# Mutating a minibinder against a DUF4123 protein

The target is a DUF4123 domain-containing protein from *Stutzerimonas nitrititolerans*, possibly just one domain of it. The site spans exposed β-strands and the helices and loops around them, mixing hydrophobic patches with numerous arginines.

Target sequence: MKPASVVRSIDEALRLGRTHSPDLQAYALIDGARYRTLGDRLEREAGLRWQWLLAGTELNDLRQAGPALVRMDQANAFRDWLITRDRKTPLVSWLLSDIDFEALARHLGDQLFVRMPDGRRALFRYYNPLVRRALENVLSGEQRAQLMAPIPYWLNWQPLEDRYLVIDAEGWRDA

Starting binder, 77 residues: MMTKKEKKEKKEKKKAIEEFYEYFSQNGDGFLFPLSGSPIPSKNSLSEEQIEKLYKEYKKEIKEAEKLGLLDDDDDD

Co-folded model of the target and the binder:
Amino acid sequence: MKPASVVRSIDEALRLGRTHSPDLQAYALIDGARYRTLGDRLEREAGLRWQWLLAGTELNDLRQAGPALVRMDQANAFRDWLITRDRKTPLVSWLLSDIDFEALARHLGDQLFVRMPDGRRALFRYYNPLVRRALENVLSGEQRAQLMAPIPYWLNWQPLEDRYLVIDAEGWRDA
Amino acid sequence: MMTKKEKKEKKEKKKAIEEFYEYFSQNGDGFLFPLSGSPIPSKNSLSEEQIEKLYKEYKKEIKEAEKLGLLDDDDDD
Repeated sequence: MKPASVVRSIDEALRLGRTHSPDLQAYALIDGARYRTLGDRLEREAGLRWQWLLAGTELNDLRQAGPALVRMDQANAFRDWLITRDRKTPLVSWLLSDIDFEALARHLGDQLFVRMPDGRRALFRYYNPLVRRALENVLSGEQRAQLMAPIPYWLNWQPLEDRYLVIDAEGWRDA
Repeated sequence: MMTKKEKKEKKEKKKAIEEFYEYFSQNGDGFLFPLSGSPIPSKNSLSEEQIEKLYKEYKKEIKEAEKLGLLDDDDDD
């Protein structure tokens, strides 16, 4: 039997997750390629903790079209806007994690590059919601556990179902 | 006031960013962006079979999203 409630808000997901892991905080992992003015908006938001994950890498000059990590455990006008924007055209992965911002950014950054069969490195766009959804049928259990290690819950909005898809280390969950 | 060199560099960076955006927009294999250069050891890898499967799954996701209008431009903020 499926759970009685469907997750339709980040605050609800955070509340439910905290019944098992009380120190969970909410983060937004935003695909900058889907939001061209994201950098301008983030620079205008006083007091917001955020970081480009490609900063300092060989892709530094392209960082604004890459992933941004933003701390989102408190309500604010940008968060409200982002939730609305994400529901129209998904671009955000909402992450619930109990490690600090710097540690989570480091983990996500370490996951950004993979080796291809021909030996080349590649930027792996797991932070895009459509890519993330496609990965559920592709990653091995070990690869999924590595990606999800500090992230008990990963949420992507599903417009057709009017709810968040909730993913944990074992994969997609019905809730 | 910018020098001629600085104007050229800014234009080149802007062009590179636009090409990067275009590569990622609706490209069916845009889940990866291969880098030039020497091979680097990494514990994170994808097999050829995984890349082929991801291509098929991602292409399906993109096609469905296009049909539903989920890839439209973002609103201004």

The binder laid a helix along either side of the site and paired its short strands with the target's, while its acidic tail reached toward target Tyr35 and Trp81. All structures and binding changes here were computed, and none was checked by measurement. Each mutant was made from and compared with the reference, meaning the best design so far. Mutated residues belong to the binder, and their contact partners to the target.

## 1. Asp74Glu

Asp74, in the tail, only grazed target Arg85. For this binder, Asp74Glu was predicted to be binding-neutral, and the starting design remained the reference. Glutamate also just brushed Arg85, so lengthening the acid apparently bought no useful ion pair.

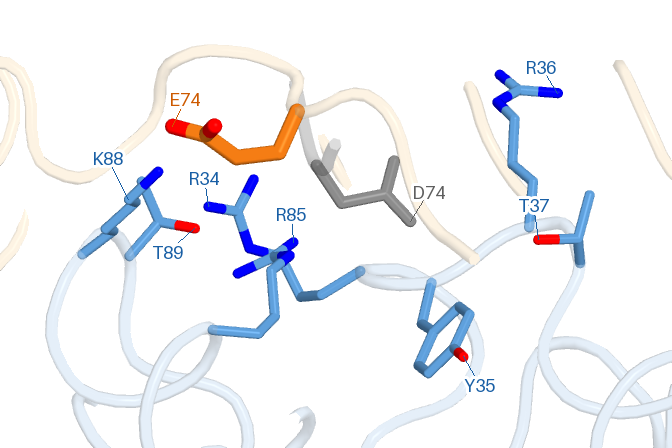
Asp74Glu, with the old side chain in gray, the new one in orange and target residues, including Arg34, Arg85 and Lys88, in blue. Here and below, any dashes link polar atoms that lie close in one sampled model; the text goes by what most predictions agree on, which may be fewer bonds.

## 2. Tyr21Arg

Tyr21, on the first helix, rested against target Ala33, Arg36 and Ala65. In the Tyr21Arg variant, predicted recognition of the target was better, and this became the reference. Arginine kept those contacts and added hydrogen bonds to the backbone of target Gly32 and Ala33. Its guanidinium is well suited to backbone carbonyls, which probably outweighed the like charge of nearby Arg36. Binder Asp73 also gained a salt bridge to Arg36.

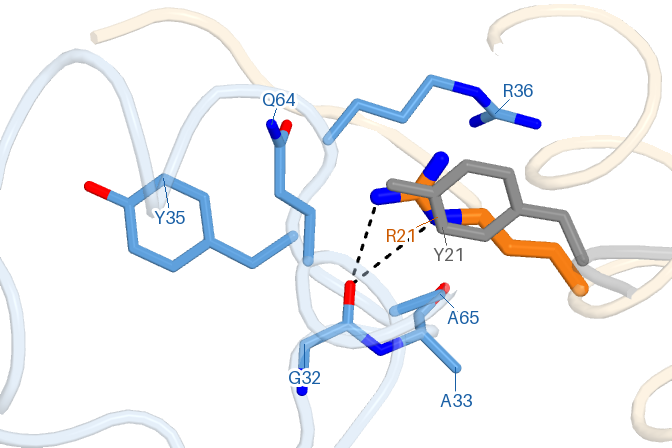
Tyr21Arg beside target Gly32, Ala33, Arg36 and Ala65.

## 3. Glu18Phe

Glu18, on the same helix, formed a salt bridge with target Arg36. With Glu18Phe, the modelled complex seemed just as tightly bound, and the reference stood. Phenylalanine found no lasting partner, while binder Lys13 paired with target Asp61. Either the old bridge contributed little or the new one compensated.

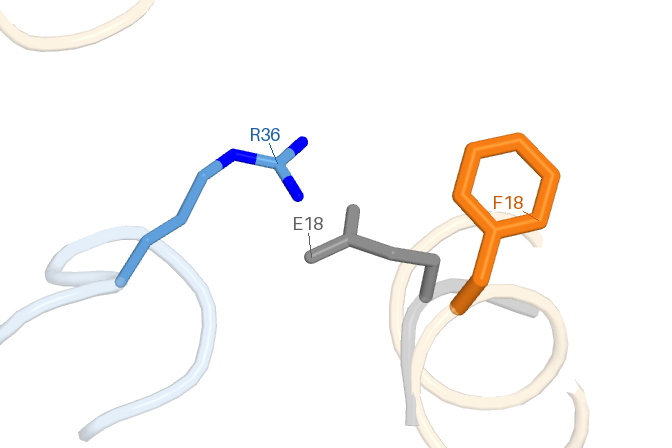
Glu18Phe near target Arg36.

## 4. Leu35Val

Leu35, just past the first strand, nestled among target Glu58, Leu59, Phe113 and Arg121, sharing a backbone hydrogen bond with the last. After Leu35Val, the complex was predicted to stay intact as before, so the mutation was not kept. Valine preserved all these contacts, suggesting that a smaller hydrophobic side chain sufficed.

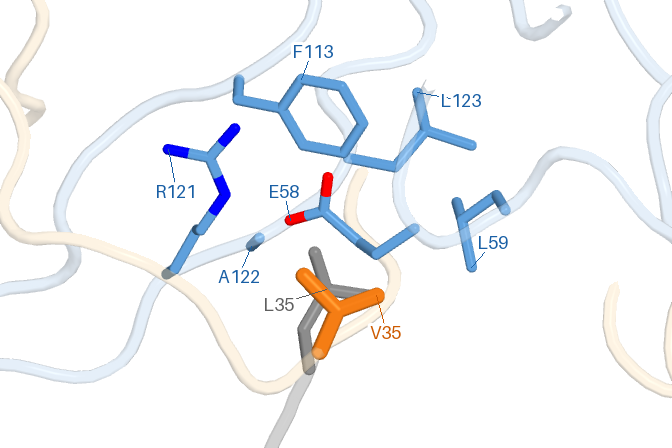
Leu35Val among target Glu58, Leu59, Phe113 and Arg121.

## 5. Ser42Asp

Ser42, in the loop between the strands, lay at the fringe of target Phe113 and Arg115. Ser42Asp had no appreciable effect on predicted binding and was left behind. Aspartate did form a salt bridge with Arg115, but such pairs often gain little once the cost of shedding water is paid.

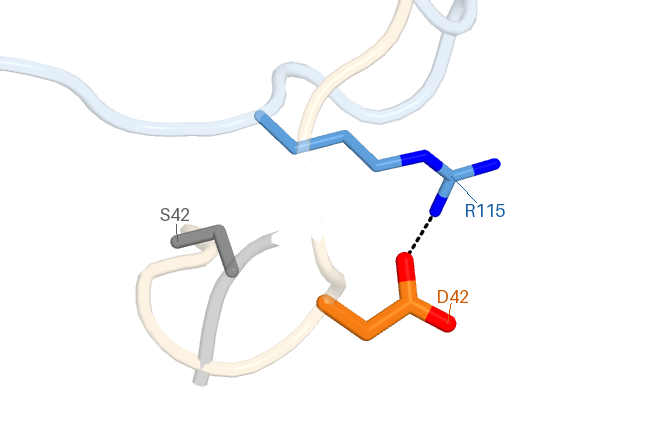
Ser42Asp beside target Arg115, with the old binder superposed on the new pose.

## 6. Pro34Ile/Leu35Val/Ser42Asp

Pro34, in the first strand, leaned on target Met116 and Arg120. Leu35 sat against Leu59 and Phe113, and Ser42 skimmed Arg115. In the triple variant, computed recognition was intact, leaving the reference unchanged. Isoleucine and valine kept their predecessors' partners, consistent with conservative hydrophobic swaps. This time Asp42 touched Val114 and bonded to Arg115 through its backbone, without the salt bridge.

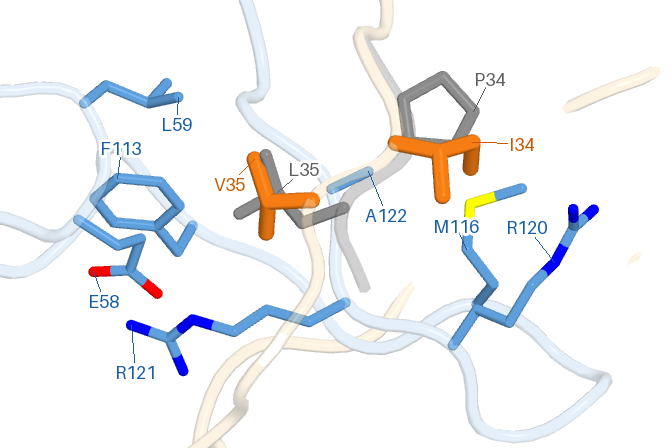
Pro34Ile and Leu35Val with target Leu59, Phe113, Met116, Arg120 and Arg121.

## 7. Glu48Asp

Glu48, on the second helix, lay against target Pro117. With Glu48Asp, the complex appeared equally tight in the prediction, and the mutation was dropped. Aspartate still reached Pro117, so the extra methylene was evidently dispensable.

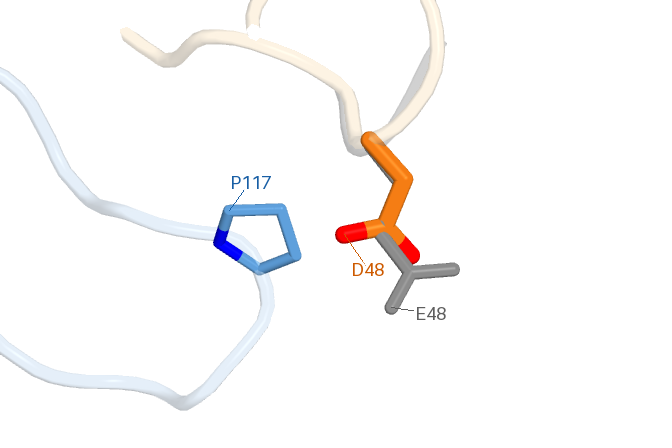
Glu48Asp against target Pro117.

## 8. Ser25Asn/Ser38Gly/Ser42Asp

Ser25, on the first helix, had no consistent partner, while loop residues Ser38 and Ser42 made glancing contact with target Arg121 and Arg115, respectively. These mutations left the modelled complex as stable as before, and none was retained. Asn25 just reached Arg34, Gly38 stayed marginal, and Asp42 paired with Arg115. As in mutant 5, that salt bridge came with no net benefit.

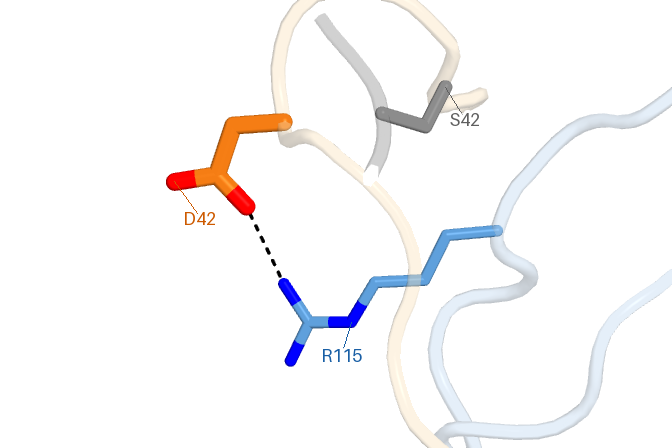
Ser42Asp and target Arg115, with the old binder overlaid on the new pose.

## 9. Glu18Met/Leu70Arg/Leu71Arg

Glu18 paired with target Arg36. At the base of the tail, Leu70 contacted target Pro90 and Pro159, and Leu71 touched Arg34. For this binder, the combination was predicted to be neutral, so the reference held. Met18 and Arg70 had no stable partners, and Arg71 made a backbone hydrogen bond to Thr89. The lost contacts were probably minor, though binder Lys13 and Leu68 may have compensated by engaging target Asp61 and Pro159.

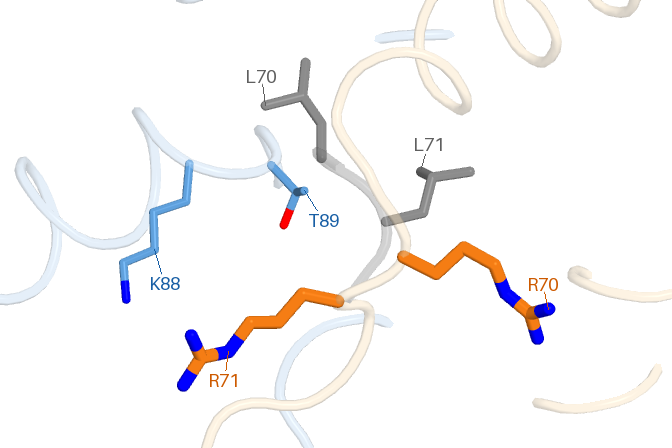
Leu70Arg and Leu71Arg near target Lys88 and Thr89, with the old binder superposed on the new pose.

## 10. Pro34Val

Pro34 sat against target Met116 and Arg120. In the Pro34Val variant, predicted recognition was preserved without improving, and proline stayed. Valine kept only Arg120, while binder Leu32 took up contact with Met116. Together with mutant 6, this suggested that the strand did not need proline's ring.

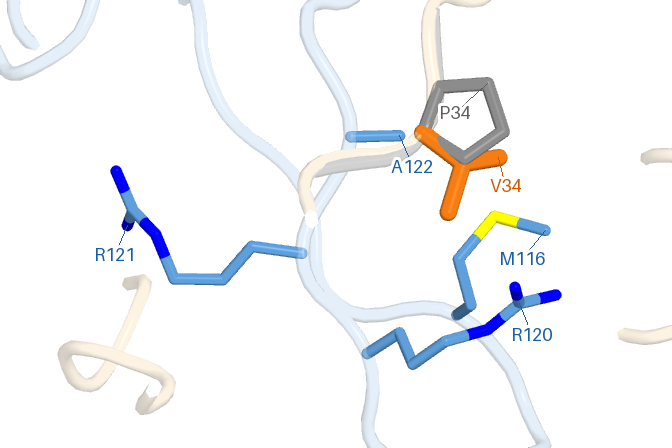
Pro34Val beside target Met116 and Arg120.

## 11. Ile17Tyr/Leu46Arg/Leu70Tyr

Ile17, on the first helix, touched target Leu62, and Leu70 met Pro90 and Pro159. Leu46, in the second strand, covered Val114 and Phe124 and paired with the backbone of Arg115. With all three mutations, the modelled complex seemed far more loosely bound, and the mutant was discarded.

Tyr17 traded Leu62 for Gln64 and Ala65, while Tyr70 kept both prolines. Arg46 retained Val114 and the backbone bond but lost Phe124. Placing a charge on that hydrophobic patch is a plausible cause, although no mutant separated it from the tyrosines.

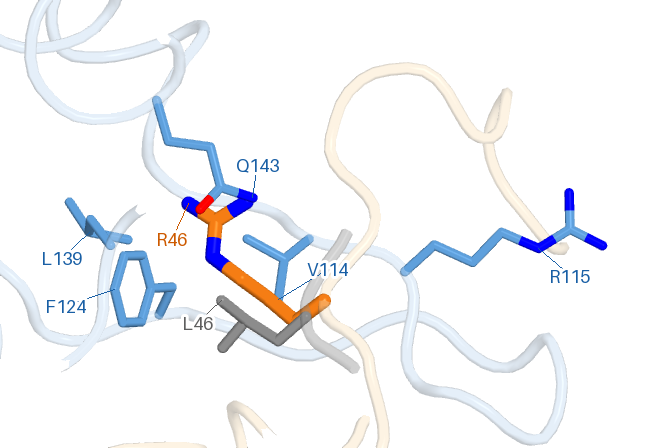
Leu46Arg among target Val114, Arg115, Phe124, Leu139 and Gln143.

## 12. Phe24Gly/Asp73Pro/Asp74Gln

Phe24, on the first helix, leaned against target Arg125. In the tail, Asp73 paired with Arg36 and Asp74 made a backbone hydrogen bond to Arg85. The mutated complex was predicted to hold together as before, and the reference was unchanged. Gly24 hardly reached Arg125 and Pro73 had no partner, but Gln74 settled against Arg85 and Lys88, and binder Tyr58 hydrogen-bonded to target Asn128. Gains and losses may have cancelled.

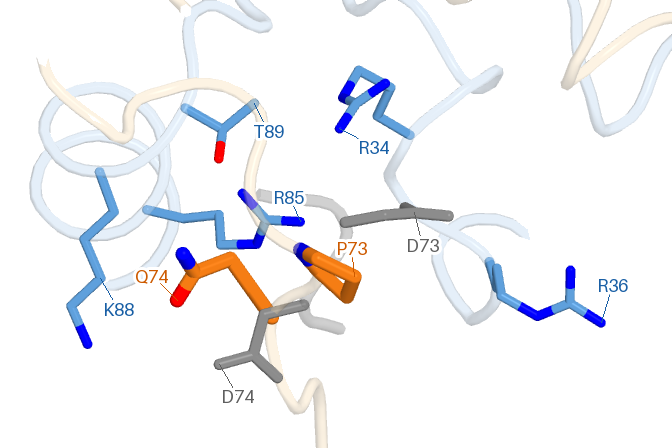
Asp73Pro and Asp74Gln near target Arg34, Arg36, Arg85 and Lys88.

## 13. Phe33Met

Phe33, in the first strand, engaged target Leu123 through both backbone and side chain. Phe33Met was computed to be binding-neutral and was not carried forward. Methionine kept both interactions and also reached Leu59, so a flexible hydrophobic chain could apparently stand in for the ring.

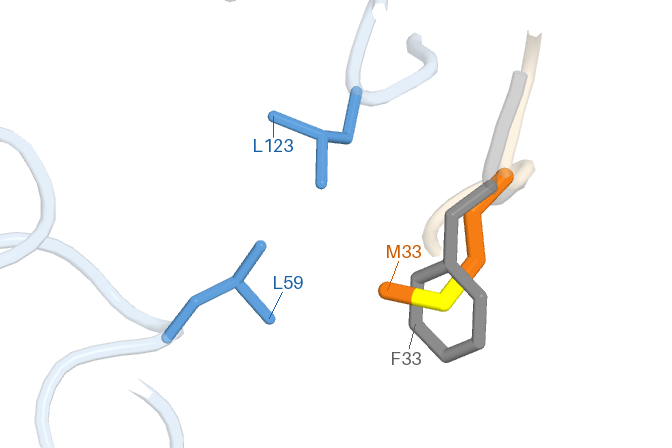
Phe33Met beside target Leu59 and Leu123.

## 14. Arg21Leu/Leu35Gln/Leu70Thr

Arg21 bonded to the backbone of target Gly32 and Ala33. Leu35 lay among Glu58, Leu59, Phe113 and Arg121, and Leu70 against Pro90 and Pro159. In this variant, predicted recognition was poorer, and the reference stayed.

Leu21 could not make arginine's hydrogen bonds and also lost Ala65. Gln35 gave up Glu58 and Phe113, which valine had kept. Thr70 lost Pro90 but gained a backbone bond to Arg34. Mutants 2, 4 and 9 make positions 21 and 35 the likelier causes, without establishing either.

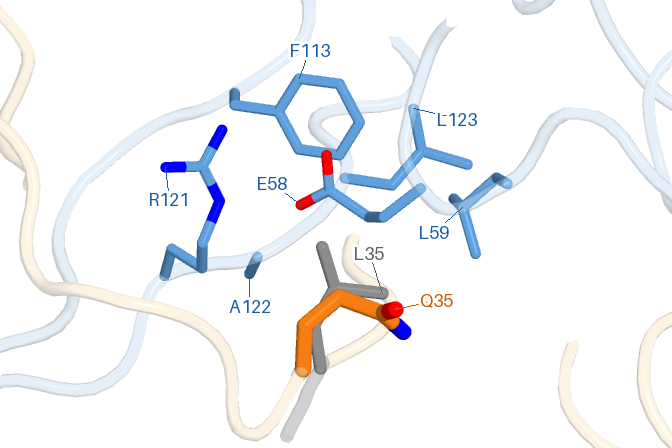
Leu35Gln among target Glu58, Leu59, Phe113 and Arg121.

## 15. Phe20Leu/Pro39Lys/Asp74Ile

Phe20, on the first helix, contacted target Leu62, Ala65 and Leu123. Pro39, in the loop between the strands, brushed Arg115 and Arg121, and Asp74 had its backbone bond to Arg85. With these mutations, the modelled complex seemed more tightly bound, and the mutant became the reference.

Leu20 kept only Leu62, and Lys39 remained peripheral. Ile74 tucked against Tyr35, Trp81, Arg85 and Leu91, with backbone hydrogen bonds to Arg34 and Arg36. Neither glutamate nor glutamine had engaged this largely hydrophobic cluster so fully. Anchoring the tail there is the likeliest explanation, though Asp74Ile was never tried alone.

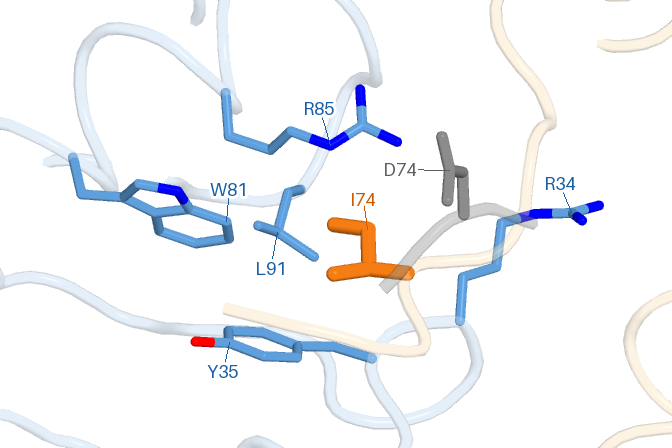
Asp74Ile among target Arg34, Tyr35, Trp81, Arg85 and Leu91.

## The final design

The best design overall was mutant 15, carrying Phe20Leu/Tyr21Arg/Pro39Lys/Asp74Ile. It was predicted to bind far better than the start, with a confidently modelled interface.

Final sequence: MMTKKEKKEKKEKKKAIEELREYFSQNGDGFLFPLSGSKIPSKNSLSEEQIEKLYKEYKKEIKEAEKLGLLDDIDDD

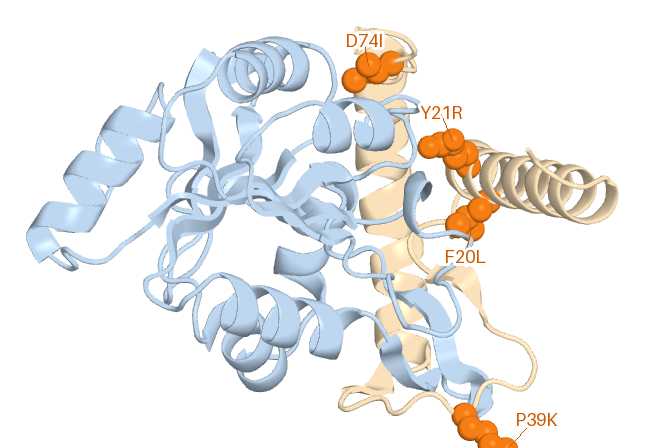
The final complex, with the target in pale blue, the binder in pale orange and side chains that differ from the start as orange spheres.

## What this target wants

The predictions favored a binder built around backbone pairing, from binder residues 31, 33 and 35 to target Arg125, Leu123 and Arg121, and from 44 and 46 to Arg115. Hydrophobic side chains accompanied that pairing, with some freedom of shape: Phe or Met at 33, Pro, Val or Ile at 34, and Leu or Val at 35. Binder Leu54 and Tyr58 covered the target's helical surface from Leu130 to Val138, but were never varied.

The clearest preference was for arginine at binder position 21, donating hydrogen bonds to the backbone of target Gly32 and Ala33. Isoleucine at 74, against target Tyr35, Trp81 and Leu91, also appeared favored, though only in combination.

Adding a salt bridge at binder position 42, or giving one up at 18, made little predicted difference. The changes to avoid, each implicated only alongside others, were a charge at 46, a polar side chain at 35, loss of the hydrogen-bond donor at 21, and possibly a bulky ring at 17.